# Minibinder variants against a Eubacterium phosphopantetheinyl transferase

The target is a 4'-phosphopantetheinyl transferase family protein from Eubacterium, or possibly one domain of it.

Target sequence: MVDTIIISIAEAKKVSADFFIANYPLRYKRSFQYSNSDDALRCLAVALLLDKAGIKENEVTVDENGKPALKNGGYISISHSGEYCALAVADTPVGVDVEQIGRVDDRIASRFFTETERQWAHGDATRLTVVWTVKEAVAKLDGTGIKMLWNSIDVTPLVNGNELDFNGKKIKAEIKNLDNYILSVCKACTP

Its site combines nonpolar side chains (Ile108, Phe112, Trp132, Ile146, Trp150) with many basic ones, including Arg27, Arg30, Arg103, Arg107 and Lys147. It also takes in a loop at Asn65 and the acidic Asp39, Glu99 and Glu136. The binder is a helical minibinder of 94 residues.

Starting sequence: SNQDIIELLRDEAFNRLMLRAVYGDAFDKDRMINFLRMVLQVLFPDKPDEVEKIVELYKNDREGFKARLREQLKETYGDDHEEIFQAVMDFEAQ

Folding the sequences together gives this model.
């Protein structure tokens, strides 16, 4: 099972600084390092997501590749873009990505997508974003996966609703269109 | 074209997308390494081993990074290599 939570970053504006100082002090301090106010809000919105999932700040670690993890086992994945932040929590490896339709275009597809993925997307802004978010979610699930976003892996089975075999594991995707954004969650299946 | 690549590297929407690719919630150092890796893949889509060599130099030998990047850009982009190099360095300096 995977639990996915998504919130608008505007929700962070409604929360007292005292809440962040008391419960997520490292994220609160980090939020001041961003020059862009929406980046600061996205940083704080991640704290709200963790709170909604019952995850304390000291329970989250970051591995040598930058992947977040839970000290007590379990798997998480975090994504934020534009107006939204998302968190996925699962008992198997998981990746989540959210992205605004229109930011992924053919220039990006020419560099990062396989020929089959490009044909599936056919230059359509929504489909390009679906392919991108699924590839990102798979990369996050994998943990070394920034290298596999290159054209080395074809996620076309996932965007067609089928499983993808990856490193001896089966991966499934759930894909949603939310107010001009695509949210994709990928999880490893138990053998 | 080389000018299309230069325009892409200077495009704010592209920069935001690359900056947030894979673990965009990571701390500043790891975020910049991930961003650089994505940008280098745009520049060198058929040279994944070279991309990783350049990334490792960025971590450990900044003058070696600059020299290797210039060398690879000159090999791939010819006379436009210095403009592309500067576009990468302008972003990295942020």
């Amino acid at each position: 099972m995977v639990d996915t939570i998504i919130i608008s970053i505007a929700e962070a504006k409604k929360v007292s600084a005292d809440f962040f100082i008391a419960n997520y002090p490292l994220r609160y301090k980090r939020s001041f390092q961003y020059s862009n106010s929406d980046d600061a809000l996205r940083c704080l919105a991640v704290a709200l997501l963790l709170d909604k999932a019952g995850i304390k700040e000291n329970e989250v670690t970051v591995d040598e590749n930058g992947k977040p993890a839970l000290k007590n086992g379990g798997y998480i994945s975090i994504s934020h873009s534009g107006e939204y932040c998302a968190l996925a929590v699962a008992d198997t490896p998981v990746g989540v990505d959210v992205e605004q339709i229109g930011r992924v275009d053919d220039r990006i597809a020419s560099r990062f997508f396989t020929e089959t993925e490009r044909q599936w997307a056919h230059g359509d802004a929504t489909r390009l974003t679906v392919v991108w978010t699924v590839k990102e979610a798979v990369a996050k699930l994998d943990g070394t996966g920034i290298k596999m976003l290159w054209n080395s892996i074809d996620v076309t089975p996932l965007v067609n609703g089928n499983e993808l075999d990856f490193n001896g594991k089966k991966i499934k995707a759930e894909i949603k269109n939310l107010d001009n954004y695509i949210l994709s969650v990928c999880k490893a299946c138990t053998p | 074209s080389n000018q299309d690549i230069i325009e892409l590297l200077r495009d704010e929407a592209f920069n935001r997308l690359m900056l947030r690719a894979v673990y965009g919630d990571a701390f500043d150092k790891d975020r910049m390494i991930n961003f650089l890796r994505m940008v280098l893949q745009v520049l060198f889509p058929d040279k994944p081993d070279e991309v990783e060599k350049i990334v490792e130099l960025y971590k450990n030998d900044r003058e070696g990074f600059k020299a290797r990047l210039r060398e690879q850009l000159k090999e791939t982009y010819g006379d436009d290599h210095e403009e592309i190099f500067q576009a990468v360095m302008d972003f990295e300096a942020q």

All structures and binding changes here come from a model's assessment of each variant, and none is measured. Each design is compared with its parent, the best sequence up to that point.

## The binder's helices and central loop

The binder is altered by Arg31Phe and Gln41Trp, and its predicted grip on the target loosens. In the parent, Arg31 on helix 3 hydrogen-bonds to target Tyr34 while lying near the like-charged target Arg30, and Gln41 rests against target Trp150. Both polar side chains give way to bulky aromatics, but the model cannot place this design reliably, so the cause stays open. The starting sequence remains the parent.

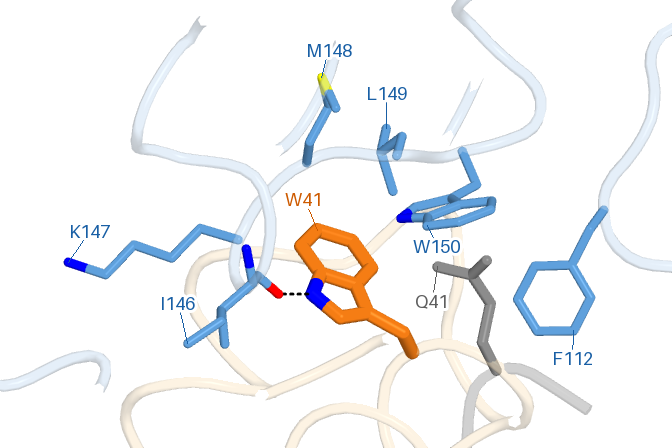
Gln41Trp near target Ile146, Lys147 and Trp150, with the old side chain gray, the new one orange and target residues blue. Dashes in these pictures mark polar contacts in a single prediction; a bond that most other predictions lack is treated as absent in the text.

The Ile5Lys and Leu17Thr changes seem to hurt predicted binding badly. The parent's Ile5, on helix 1, leans on target Arg111, and its Leu17, on helix 2, nestles among target Glu99, Val104, Ile108 and Trp132. No dependable complex emerges. Lysine may repel the arginine, and threonine may be too small and polar for the leucine's pocket. Neither is kept.

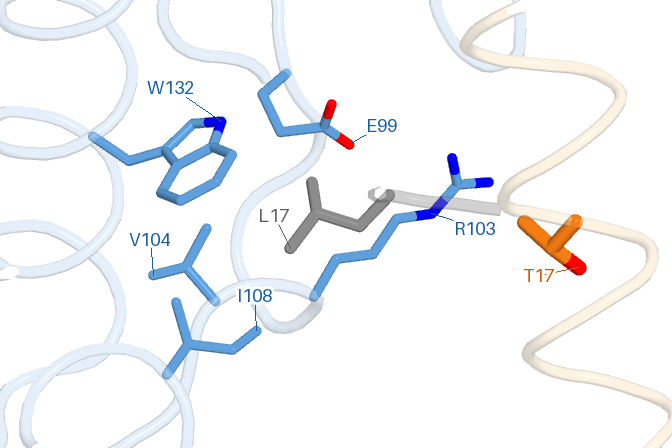
Leu17Thr, overlaid on the parent's pose, among target Glu99, Val104, Ile108 and Trp132.

In predicted binding, Asp30Val makes the design far superior to the parent. Asp30, on the binder's helix 3, has no stable partner, whereas valine packs against target Asn65. Binder Val22 also gains contact with target Ala139 and a backbone hydrogen bond to target Lys140, and binder Phe27 reaches target Tyr34. A compact, uncharged side chain plausibly lets this region settle closer. Val30 is carried forward.

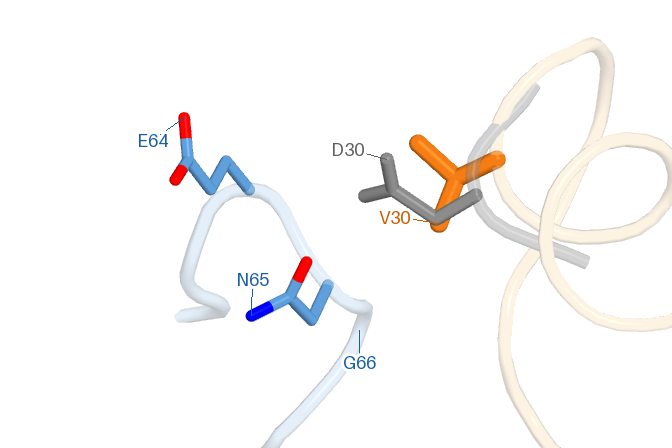
Asp30Val beside target Glu64, Asn65 and Gly66.

Relative to the parent, Arg16Leu with Ala26Glu makes the modelled interaction much weaker. Position 16, on helix 2, goes from no lasting contact to grazing target Arg103. In the loop, where alanine only skims the surface, Glu26 forms salt bridges with target Arg27 and Arg30. However, binder Asp25 loses its backbone hydrogen bond to target Arg30, and binder Val22 loses the contacts it has just gained. The new charge pairs may come at the expense of the loop's fit. Both mutations are dropped.

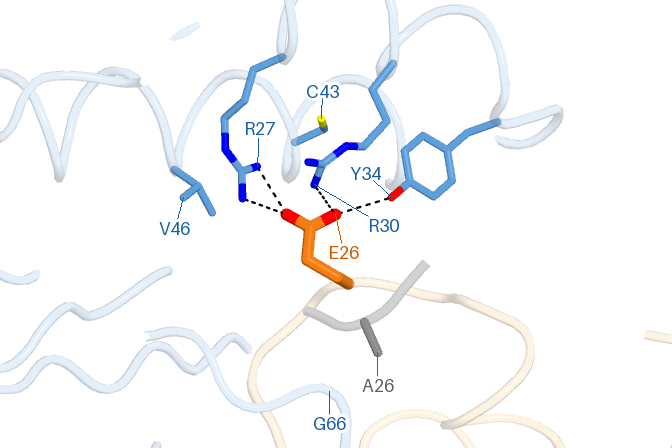
Ala26Glu with target Arg27, Arg30, Tyr34 and Gly66.

Incorporating Arg20Lys and Val22Gly is expected to leave affinity about the same. On helix 2, Lys20 keeps the arginine's salt bridge to target Glu99 and adds one to target Asp97. In the loop, Gly22 gives up packing against target Ala139, Ile146 and Trp150 but retains the backbone hydrogen bonds to target Glu136 and Lys140. The backbone may matter most there, or the mutations may offset each other. The parent stands.

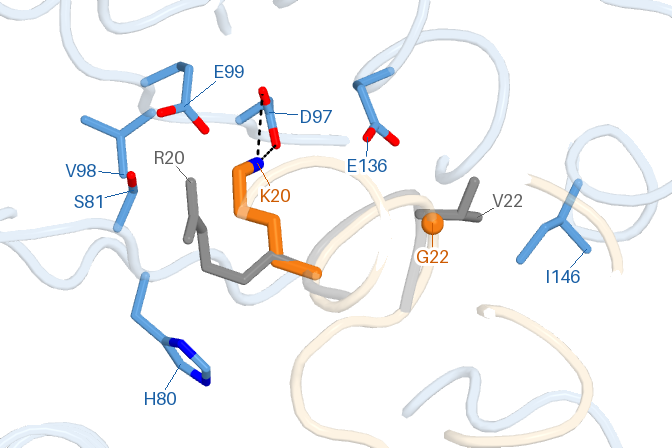
Arg20Lys and Val22Gly with target Ser81, Asp97, Glu99, Glu136 and Ile146.

## Along the target's arginines and Lys147

The binder is altered by Leu8Gln and Ala21Asn, and its computed grip loosens greatly. In the parent, Leu8 on helix 1 lies against target Arg107, and loop residue Ala21 brushes target Trp132 and Glu136. The design's placement is too uncertain to interpret. Glutamine might pack poorly on the arginine's hydrocarbon stem, or asparagine might crowd a tight spot. Neither goes forward.

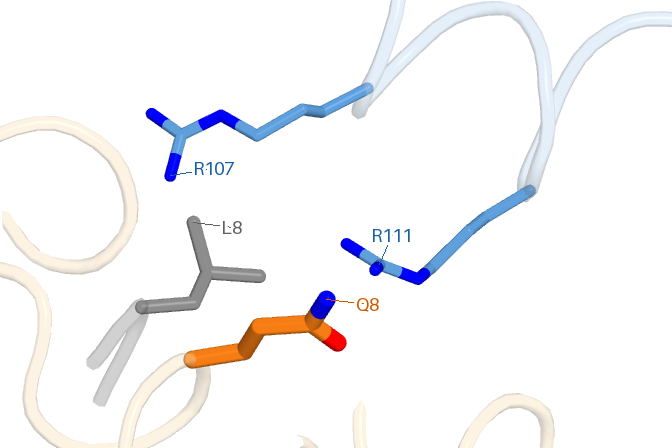
Leu8Gln near target Arg107 and Arg111.

The Phe27Met and Val30Met changes seem to hurt modelled binding. Binder Phe27 spans target Arg30, Gln33 and Tyr34, while methionine retains only the arginine. Binder Met30 exchanges the valine's packing on target Asn65 for glancing contact with target Glu64 and Gly66, and binder Val22 loses its backbone bond to target Lys140. Either mutation could be responsible, and the parent is retained.

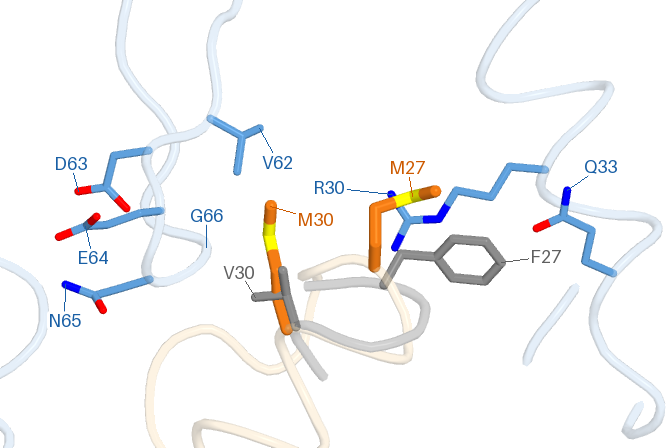
Phe27Met and Val30Met with target Arg30, Gln33, Glu64, Asn65 and Gly66.

For predicted binding, Asp11Leu with Met18Arg makes the design far inferior to the parent. The parent's loop residue Asp11 forms a salt bridge with target Arg107, and its Met18, on helix 2, sits against target Phe112 and Trp132. The model settles on no trustworthy arrangement. Burying a charge against those rings is a likely cost, though leucine also cannot form the salt bridge. Both are discarded.

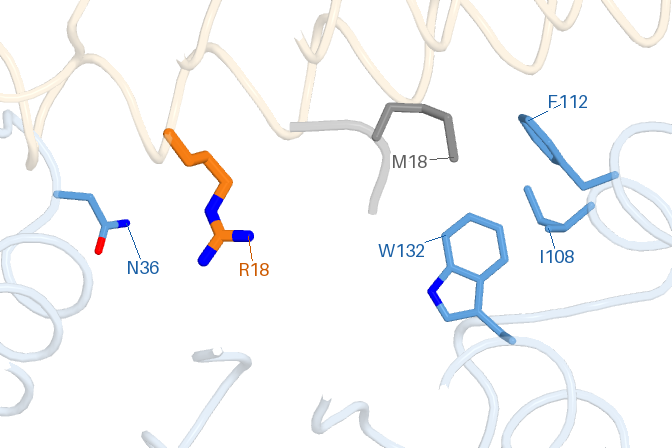
Met18Arg, overlaid on the parent's pose, with target Ile108, Phe112 and Trp132.

Relative to the parent, Glu52Asp makes the computed interaction much weaker. Glu52, on the binder's helix 4, lies against target Lys147, while aspartate holds no steady contact. Binder Tyr23 and Gln41 also lose hydrogen bonds to the target backbone at Gly143 and Ile146, respectively, and binder Val22 leaves target Ala139. The charge is unchanged and the side chain is one methylene shorter, so reach appears to matter. Glu52 stays.

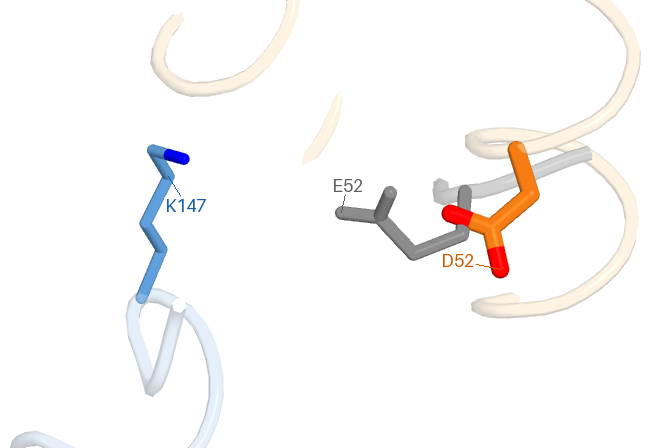
Glu52Asp beside target Lys147.

## Around target Tyr34 and Arg103

Incorporating Phe27Glu and Asp28Pro is predicted to boost affinity. Binder Glu27 only skims target Arg30 and Tyr34, where phenylalanine packs, but Pro28 fits against target Gln33 and Tyr34, where aspartate merely grazes the glutamine. Binder Arg31 gains packing on target Tyr34 and a salt bridge to target Asp39, although binder Tyr23 loses its bond to target Gly143. Proline may steady the start of helix 3, and glutamate may suit the basic surroundings. Both enter the parent.

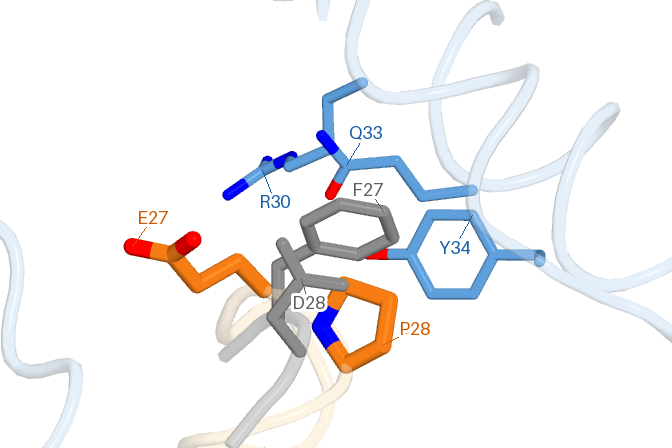
Phe27Glu and Asp28Pro with target Arg30, Gln33 and Tyr34.

The Ala13Asn and Phe35Gly changes seem to help predicted binding. On helix 2, Asn13 packs against target Arg103, which alanine does not hold. Position 35, on helix 3, has no persistent target contact before or after. Elsewhere, binder Asp11 adds packing on target Arg107, binder Arg20 takes over the salt bridge to target Asp39 from binder Arg16, and binder Phe14 leaves target Ile108. The gain could reflect the asparagine's longer reach or an internal shift allowed by glycine. Both are carried forward.

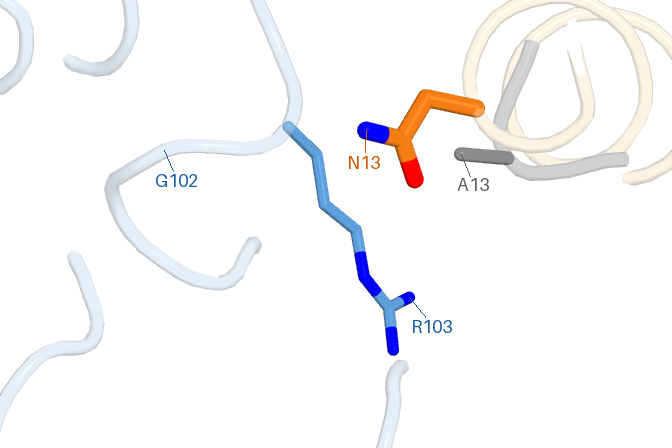
Ala13Asn beside target Gly102 and Arg103.

## The target's acidic residues and nearby loops

In modelled binding, Arg20Ala with Val22Met leaves the design on par with the parent. Binder Ala20 loses the salt bridge to target Asp39 but also escapes the like charge of target Arg42, and binder Arg16 inherits both. Binder Met22 keeps the backbone bond to target Glu136, trades that to target Lys140 for packing, and reaches target Trp150. These exchanges may roughly cancel. The parent is unchanged.

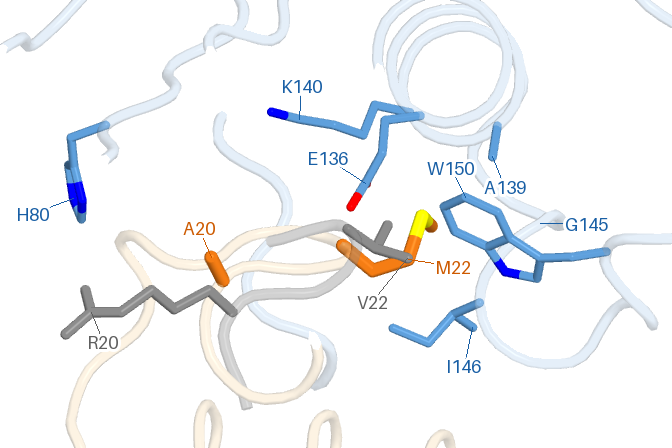
Val22Met and Arg20Ala with target His80, Glu136, Lys140, Ile146 and Trp150.

Relative to the parent, Asp11Tyr with Arg31Val makes the predicted interaction neither clearly stronger nor weaker. Binder Tyr11 gives up the salt bridge to target Arg107 but still packs there, adding contact with target Ile108 and a hydrogen bond to target Asp105. Binder Val31 loses the bridge to target Asp39 and finds no replacement. Neither bridge appears indispensable, though the tyrosine may be compensating. Neither mutation is adopted.

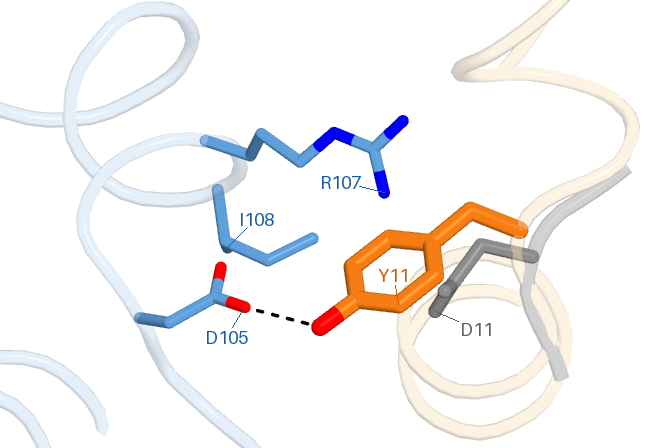
Asp11Tyr with target Asp105, Arg107 and Ile108.

Incorporating Arg20Lys alone is not expected to alter affinity appreciably. The binder's arginine pairs with target Asp39 close to target Arg42. Lysine instead pairs with target Asp97 and Glu99, touches target Ser81 and hydrogen-bonds to the backbone of target Val98. The cost of stripping water from these charges may offset the added bonds. Arg20 remains.

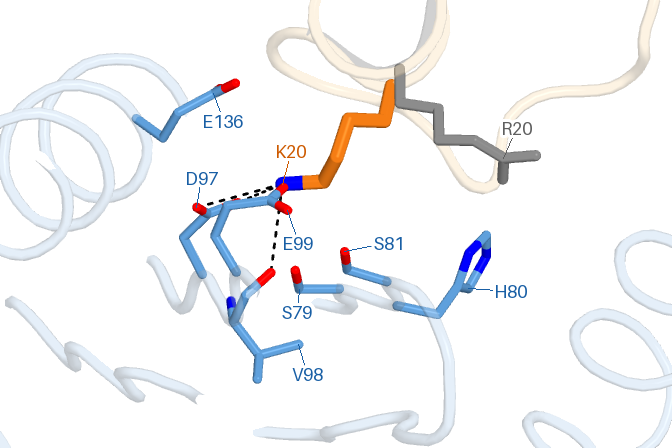
Arg20Lys with target Ser81, Asp97, Val98 and Glu99.

The binder is altered by Ala21Gly and Val30His, and its predicted grip loosens. Binder position 21 just brushes target Glu136 either way. His30 loses the valine's packing on target Asn65 and only grazes target Glu64. Binder Met18 also leaves target Trp132, while binder Arg20 switches from target Asp39 to Asp97. Histidine may fit poorly, or glycine may slacken the binder's loop. Neither is kept.

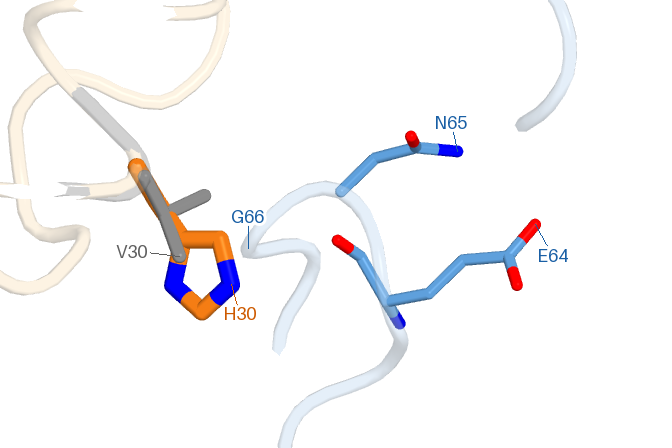
Val30His beside target Glu64, Asn65 and Gly66.

## The whole interface

The best design carries Ala13Asn, Phe27Glu, Asp28Pro, Asp30Val and Phe35Gly. Its predicted binding is far better than the start's, and its interface is modelled with confidence.

Final sequence: SNQDIIELLRDENFNRLMLRAVYGDAEPKVRMINGLRMVLQVLFPDKPDEVEKIVELYKNDREGFKARLREQLKETYGDDHEEIFQAVMDFEAQ

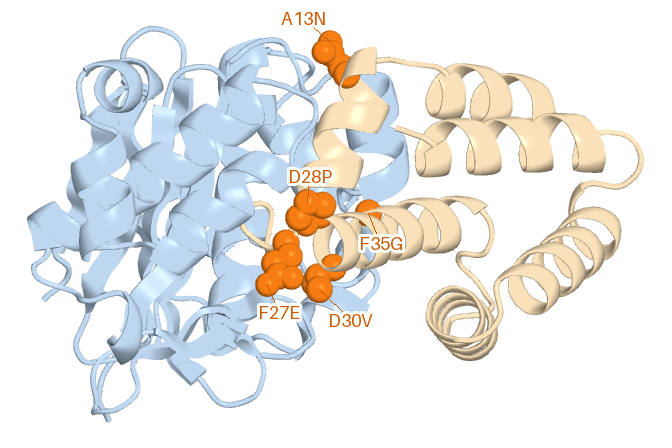
The final complex, with the target pale blue, the binder pale orange and side chains that differ from the start as orange spheres.

The predictions most clearly favor a compact, nonpolar valine at binder position 30, against target Asn65, and a glutamate at 52, long enough to reach target Lys147. They also favor binder Glu27 with Pro28, and Asn13 with Gly35, though only as pairs.

The modelled interface rests on binder Leu17, Met18, Met38 and Val42 covering the target's nonpolar surface, with binder Leu8 against target Arg107. In the binder's loop, position 22 supplies backbone hydrogen bonding, Tyr23 packs between the target's Asn65 and Lys140 regions, and Asp25 pairs with target Arg27 and Arg30. Binder positions 20 and 22 accept varied side chains in the combinations tried.

The predictions argue against shortening binder Glu52 or leaving aspartate at 30. Less firmly, since the mutations come in pairs, they disfavor larger residues at 30 and polar or charged replacements at 8, 17 and 18. They favor preserving the binder's packing and the fit of its loop over simply adding salt bridges.